The target was a DUF732 domain-containing protein from Frankiaceae.

Target sequence: MPASPTADSGDAADTGDAADTSTYVSQFRRQFPDLAEGKTDAQILSDGEADCSDMAASWKMVTPSMGQRYSLGSSTADQAVLYNIALLDMFALCPAR

Starting minibinder sequence: VFEFLKSFLKKLGRSGEELAKLFETFFRKNPDFVRELLKEAEKEGVDDAWTILRVFRRFIKSRKPSEGERRDMRKFMREFLKILMNQ

The predicted pose of the binder on its target:
């Protein structure tokens, strides 16, 4: 049987479908357990969607905005975490188009 | 193809020099992929980094690369993001 043709109007479209958002949350919890502690799935998704909005709007503001959002500072280790979050955002959450 | 990339890279100053080195290194290993990436970005009518990254993601997903190729492409994407986020 074909997979869920009765789902929303195009799961091949550039929307954040349930499979993509589920993958994002599970990977975020796996890769960044300390940042995920105490957060619901919805909070993790909301923070990730804000990262995507930052990247679409202004690259100069991405690092300071994400640093505030995730309570990470300017250390090399903290910055590496921000880059890895942004990578996950791009592969699993941010719109394709 | 490279014309809009050169213009974009000039606007970034030092970050553009780092991106040019990254593209050169990756192009040497993956010339057809980089050529197709830039052609598709030009066809989309935009020359900003956000659009380039989204086209790159689409190409990775659609080309079904080998494990080694996928790792190289993800490394390229991470370095690209790092350069953009450090400007």
């Amino acid at each position: 049987m074909p997979a869920s043709p009765t789902a929303d109007s195009g799961d091949a479209a550039d929307t954040g479908d349930a499979a993509d958002t589920s993958t994002y949350v599970s990977q975020f919890r796996r890769q960044f357990p300390d940042l995920a502690e105490g957060k619901t799935d919805a909070q993790i998704l909301s923070d990730g969607e804000a990262d995507c909005s930052d990247m679409a709007a202004s690259w100069k503001m991405v690092t300071p905005s994400m640093g505030q959002r995730y309570s990470l500072g300017s250390s090399t280790a903290d910055q590496a975490v921000l880059y890895n979050i942004a990578l996950l955002d791009m592969f699993a959450l941010c719109p394709a188009r | 193809v490279f014309e809009f990339l050169k213009s974009f890279l000039k606007k970034l100053g030092r970050s553009g020099e780092e991106l040019a080195k990254l593209f050169e290194t990756f192009f040497r290993k993956n010339p057809d992929f980089v050529r197709e990436l830039l052609k598709e970005a030009e066809k989309e009518g935009v020359d900003d980094a956000w659009t380039i990254l989204r086209v790159f993601r689409r190409f990775i997903k659609s080309r079904k690369p080998s494990e080694g190729e996928r790792r190289d492409m993800r490394k390229f994407m991470r370095e690209f993001l790092k350069i953009l986020m450090n400007q």

All structures and binding outcomes described here were predicted computationally, not measured.

## Trial 1: R74V, M77A, L81F

For the R74V, M77A and L81F variant, predicted binding was far worse than for the starting design, the first parent sequence. Binder Leu81 had lain against target Trp59, Ala86, Leu87 and Met90, while binder Arg74 and Met77 had covered target Phe91. No reliable complex emerged, perhaps because one site was crowded and the other underfilled.

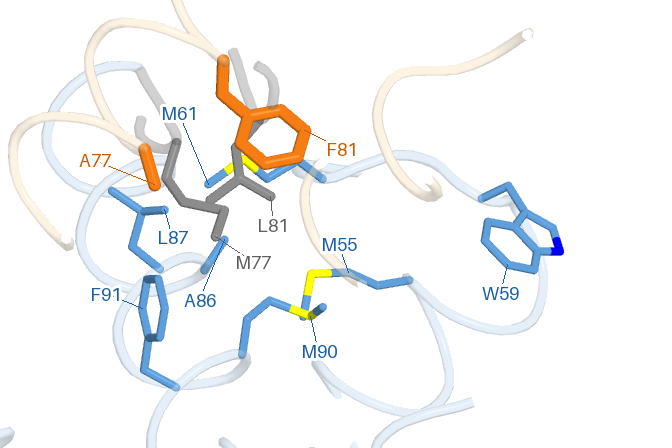
L81F and M77A near target Trp59, Leu87 and Phe91, with old side chains gray, new ones orange and target residues blue. Throughout, dashed lines are the polar contacts of just the one model drawn; the description keeps to bonds found in a majority of the models.

## Trial 2: R78E, L81E, L84F

Consider R78E, L81E and L84F, which greatly hurt predicted binding. The replaced residues had touched a hydrophobic patch including target Trp59 and Leu87. The variant's placement was uncertain, plausibly because burying a glutamate there would be costly.

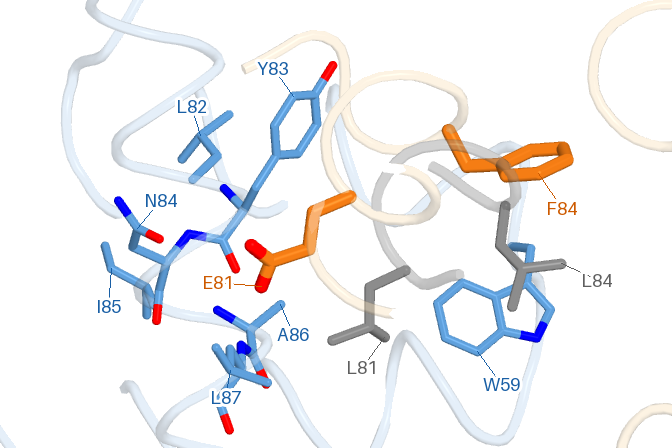
L81E and L84F overlaid on the parent pose, near target Trp59 and Leu87.

## Trial 3: R54N, R78K, L84P

Under R54N, R78K and L84P, the modelled interaction was strongly disfavoured. The old side chains had met target Ala96, Arg97, Leu87 and Trp59, but the variant found no dependable position. Proline, which lacks a backbone amide hydrogen, may have disrupted binder helix 5.

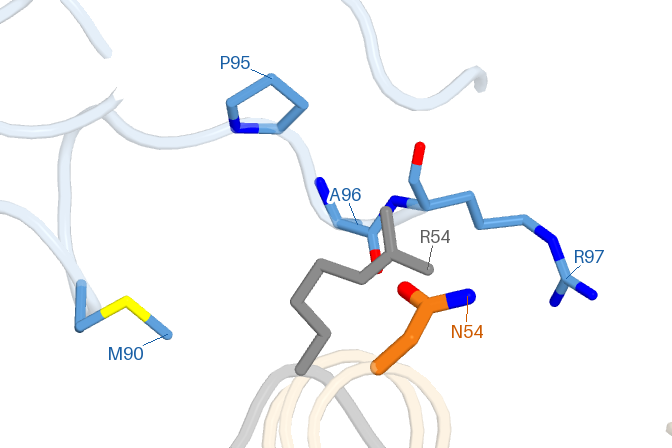
R54N overlaid on the parent pose, near target Ala96 and Arg97.

## Trial 4: S7R, W50Y

Predicted binding strength with S7R and W50Y was higher than for the parent sequence. Binder Tyr50 kept tryptophan's contacts with target Met55, Ala56, Met90 and Cys94, reached target Arg97 and hydrogen-bonded to the backbone of target Pro95. Binder Arg57 also gained a bond to the backbone of target Phe91.

Binder position 7 made no lasting target contact, so the likelier cause was tyrosine's pairing of a ring with a hydroxyl, although it was not tested alone. Both changes were carried forward.

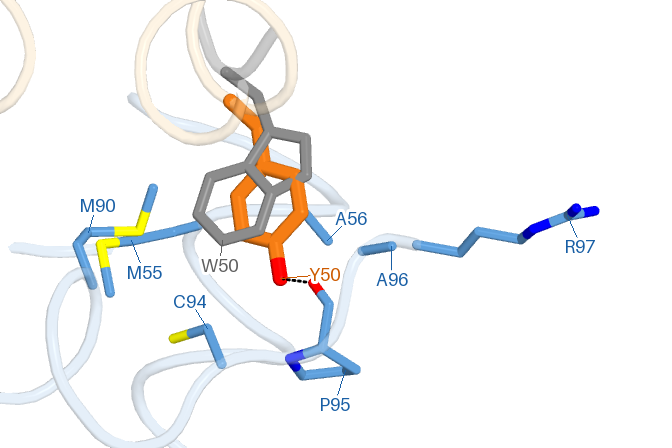
W50Y among target Met55, Met90, Pro95 and Arg97.

## Trial 5: Y50W, K61L, R74L

For the Y50W, K61L and R74L variant, the interface was predicted to bind worse. Both leucines touched target Phe91, but the restored tryptophan lost target Ala56, Arg97 and the Pro95 hydrogen bond, consistent with a preference for tyrosine.

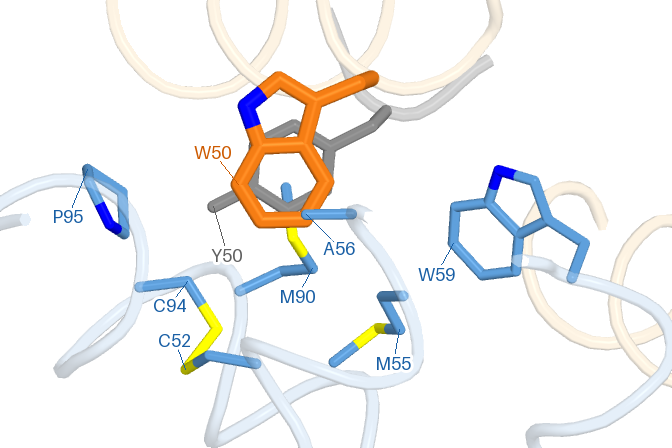
Y50W beside target Met55, Met90 and Pro95.

## Trial 6: R14V, T51D

Take R14V and T51D, which left predicted binding about the same. Binder position 14 had no steady contact either way. Binder Asp51 formed a new salt bridge with target Arg97, while binder Tyr50 lost its contact with that arginine and its bond to target Pro95. Gains and losses may have cancelled, and neither change was kept.

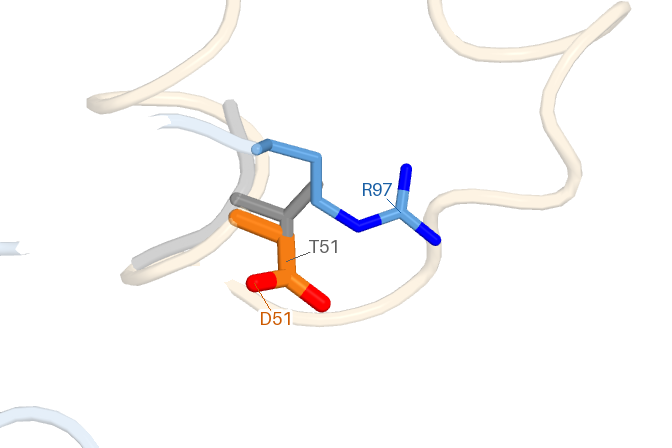
T51D beside target Arg97.

## Trial 7: A49R, R78L, K82N

With A49R, R78L and K82N, the computed interaction was heavily disfavoured, and the binder's placement was unreliable. Binder Ala49 had rested on target Trp59, where arginine may have been too large. Leucine could not reproduce the salt bridge from binder Arg78 to target Asp8, and asparagine offered less reach than lysine toward target Tyr83.

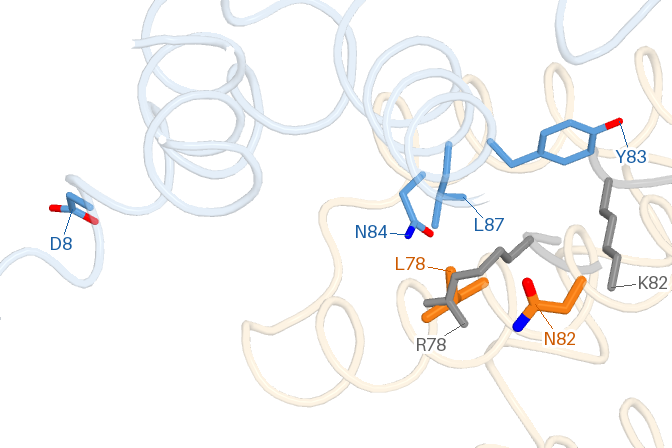
R78L and K82N near target Asp8, Tyr83 and Leu87.

## Trial 8: R54Y, R78V, K82L

Expected affinity with R54Y, R78V and K82L fell far below that of the parent sequence. The new residues still touched target Ala96, Leu87 and Tyr83, but the salt bridge to target Asp8 vanished and the binder shifted. Removing three positive charges may have mattered against this acidic target.

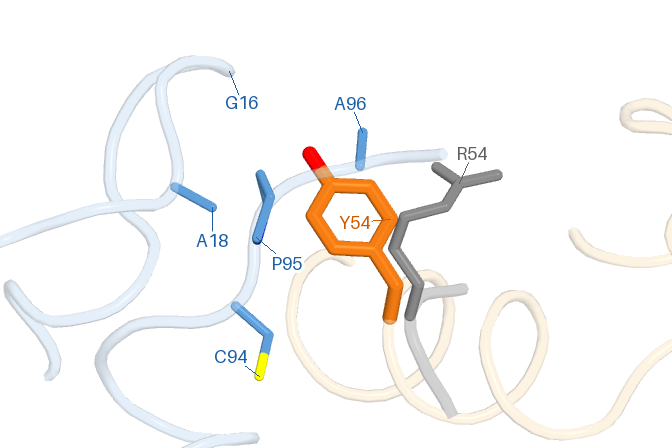
R54Y beside target Pro95 and Ala96.

## Trial 9: R54V, M73I, L84M

The R54V, M73I and L84M variant was predicted to bind better. Binder Val54 still met target Ala96, binder Met84 still met target Trp59, and binder position 73 remained without a steady partner. The contacts did not explain the gain, though flexible methionine may have fitted the indole ring more closely. All three changes entered the parent sequence.

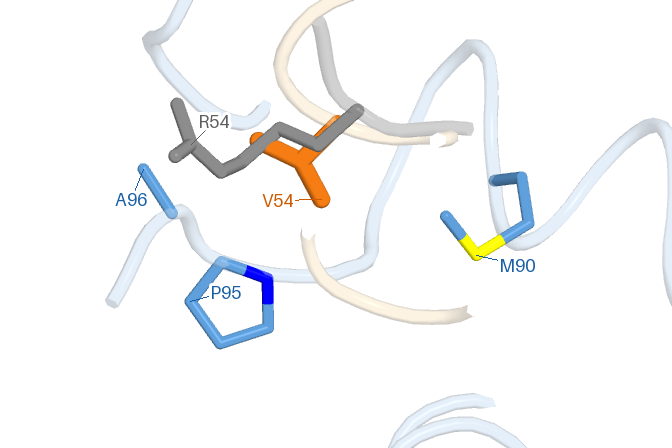
R54V beside target Met90, Pro95 and Ala96.

## Trial 10: R74F, M84L

Next came R74F and M84L, which hurt predicted binding. Binder Phe74 touched target Leu87 as well as Phe91, but binder Met77 and Leu81 lost target Phe91 and Met90, respectively. Leucine, like methionine, touched target Trp59. Either crowding by the new ring or the reversion could have been responsible.

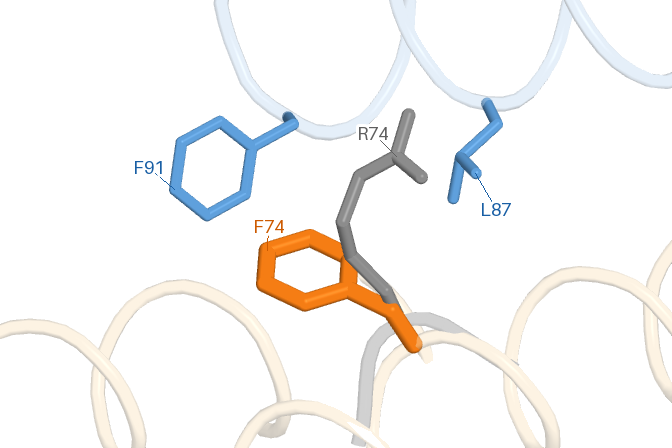
R74F beside target Leu87 and Phe91.

## Trial 11: V54K, M77A, N86T

Under V54K, M77A and N86T, the predicted interaction was sharply disfavoured. Lysine gained a bond to the backbone of target Pro95 and alanine still touched target Phe91, but threonine lost asparagine's hydrogen bond to target Tyr83. Binder Leu53 and Leu81 also left target Trp59 and Met90, respectively, suggesting a looser core.

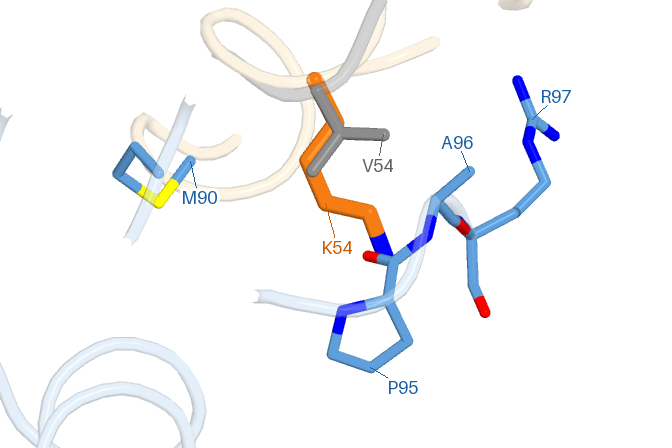
V54K near target Met90, Pro95 and Ala96.

## Trial 12: A49V, V54L, L81S

Modelled binding strength with A49V, V54L and L81S was far lower than for the parent sequence, with no trustworthy arrangement of the chains. Small, polar serine probably could not replace leucine in the hydrophobic centre, although added bulk beside target Trp59 and Ala96 may also have interfered.

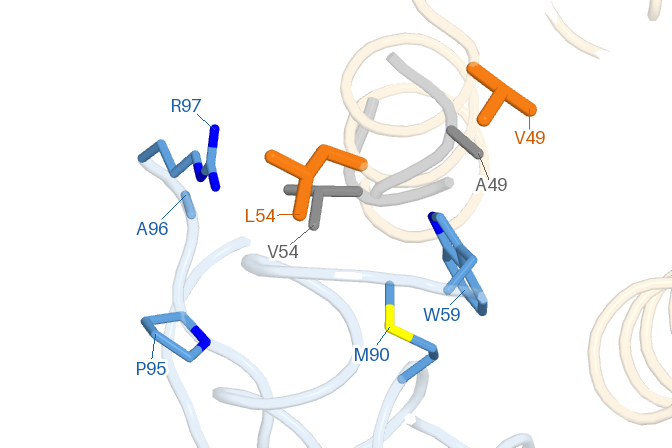
V54L and A49V overlaid on the parent pose, near target Trp59 and Ala96.

## Trial 13: T51D, R74M, L81I

For the T51D, R74M and L81I variant, the computed interface bound better. Where threonine had only grazed target Arg97, binder Asp51 formed a salt bridge, and this time binder Tyr50 kept its hydrogen bond. Binder Met74 added target Leu87 to arginine's contact with target Phe91. Binder Ile81 gave up target Met90 but retained target Trp59, Ala86 and Leu87.

Binder Ile60 also reached target Phe91, so charge pairing and hydrophobic coverage may both have helped. All three changes were carried forward.

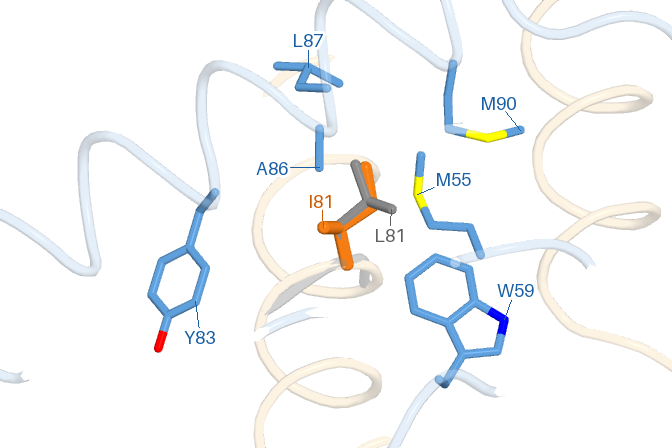
L81I among target Trp59, Ala86, Leu87 and Met90.

## Trial 14: F59V, M77A

Consider F59V and M77A, which made little difference to predicted binding and were not kept. Binder position 59 had no stable target contact, and position 77 exchanged target Leu87 for Phe91. A long side chain at 77 therefore seemed dispensable in this background.

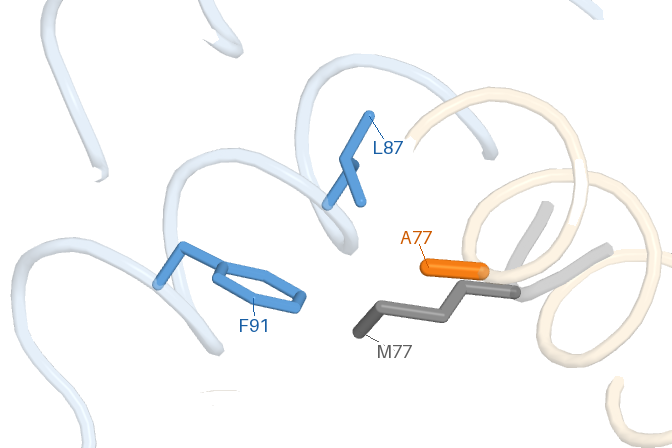
M77A near target Leu87 and Phe91.

## Trial 15: Y50F, R57A, R58K

With Y50F, R57A and R58K, the modelled interaction was greatly disfavoured, and no convincing complex formed. Binder Arg58 had lacked a steady partner, but Tyr50 and Arg57 had together hydrogen-bonded to the target backbone at Met90, Cys94 and Pro95. Neither replacement side chain could do so, a likely reason for the loss.

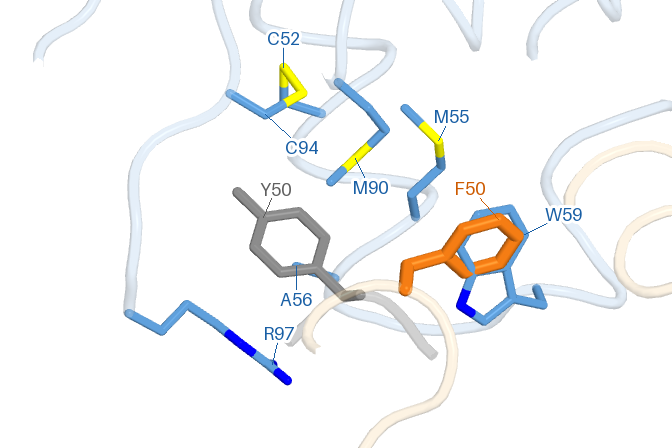
Y50F overlaid on the parent pose, near target Met55, Met90 and Cys94.

## Trial 16: A49W, R57L, M85Q

Predicted affinity with A49W, R57L and M85Q was far below that of the parent sequence, and the docking was uncertain. Binder Met85 had nestled among target Trp59, Val62, Thr63, Leu82 and Tyr83. A polar amide there, a bulky ring beside target Trp59 or the loss of arginine's hydrogen bonds could each have contributed.

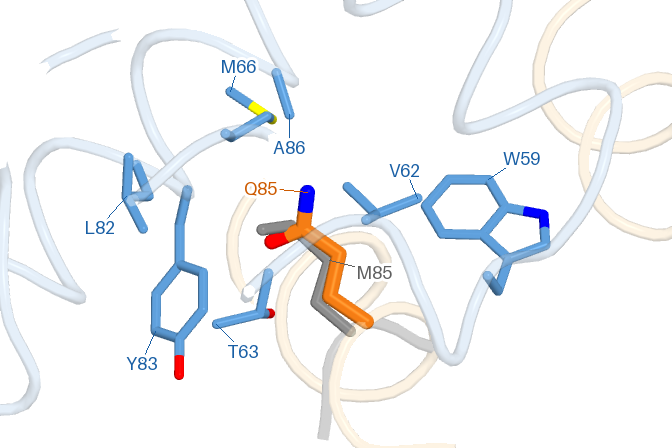
M85Q overlaid on the parent pose, near target Trp59, Val62 and Tyr83.

## Trial 17: Y50F, I81W

The Y50F and I81W variant was predicted to bind far worse and could not be placed reliably. Phenylalanine lacked a hydroxyl to offer target Pro95, and tryptophan probably overfilled isoleucine's space between target Trp59 and Leu87.

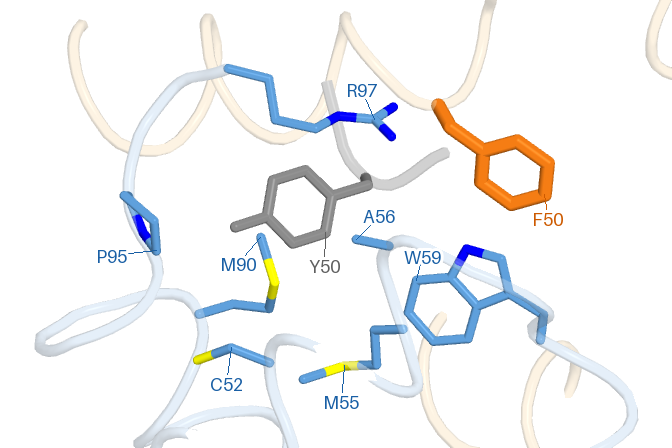
Y50F overlaid on the parent pose, near target Met55, Met90 and Pro95.

## Trial 18: Y50E, V54Y, K82F

Take Y50E, V54Y and K82F, which severely hurt predicted binding. Binder Tyr54 took over the bond to target Pro95, and binder Phe82 kept contact with target Tyr83. Glutamate, however, only brushed the surface that binder Tyr50 had covered, and binder Ala49 lost target Trp59. The relocated bond apparently could not make up for lost packing.

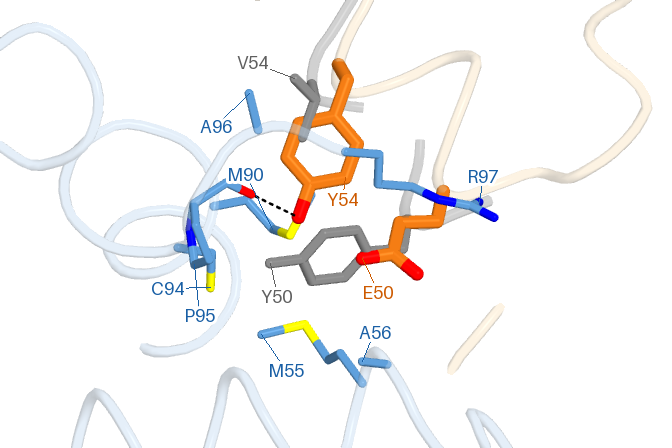
Y50E and V54Y near target Met55, Met90 and Pro95.

## The resulting design

The best design came from trial 13 and was predicted to bind far better than the start. It carried S7R, W50Y, T51D, R54V, M73I, R74M, L81I and L84M.

Final sequence: VFEFLKRFLKKLGRSGEELAKLFETFFRKNPDFVRELLKEAEKEGVDDAYDILVVFRRFIKSRKPSEGERRDIMKFMREFIKIMMNQ

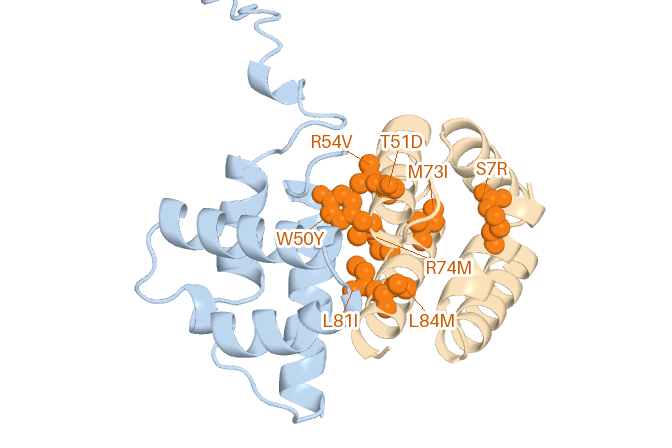
The final complex, with the target pale blue, the binder pale orange and side chains that differ from the start as orange spheres.

On binder helix 4, the predictions favoured side chains that combined packing with hydrogen bonds to the target backbone, namely Tyr50, Arg57 and Lys61. Alongside them sat compact Ala49 and Val54, hydrophobic Leu53 and Ile60, and acidic Asp51, which joined binder Asp48 in pairing with target Arg97.

On binder helix 5, they favoured a medium aliphatic residue at 81 and methionines at 74, 84 and 85, covering the hydrophobic surface around target Trp59, Leu87 and Phe91. Binder Arg78 lay against target Leu87, and binder Lys82 and Asn86 engaged target Tyr83.

The predictions disfavoured variants with aromatic or polar residues at binder position 81, larger residues at 49, proline at 84, or replacements of Tyr50, Arg57, Arg78 or Lys82. Because every trial combined changes, each of these preferences remained an inference.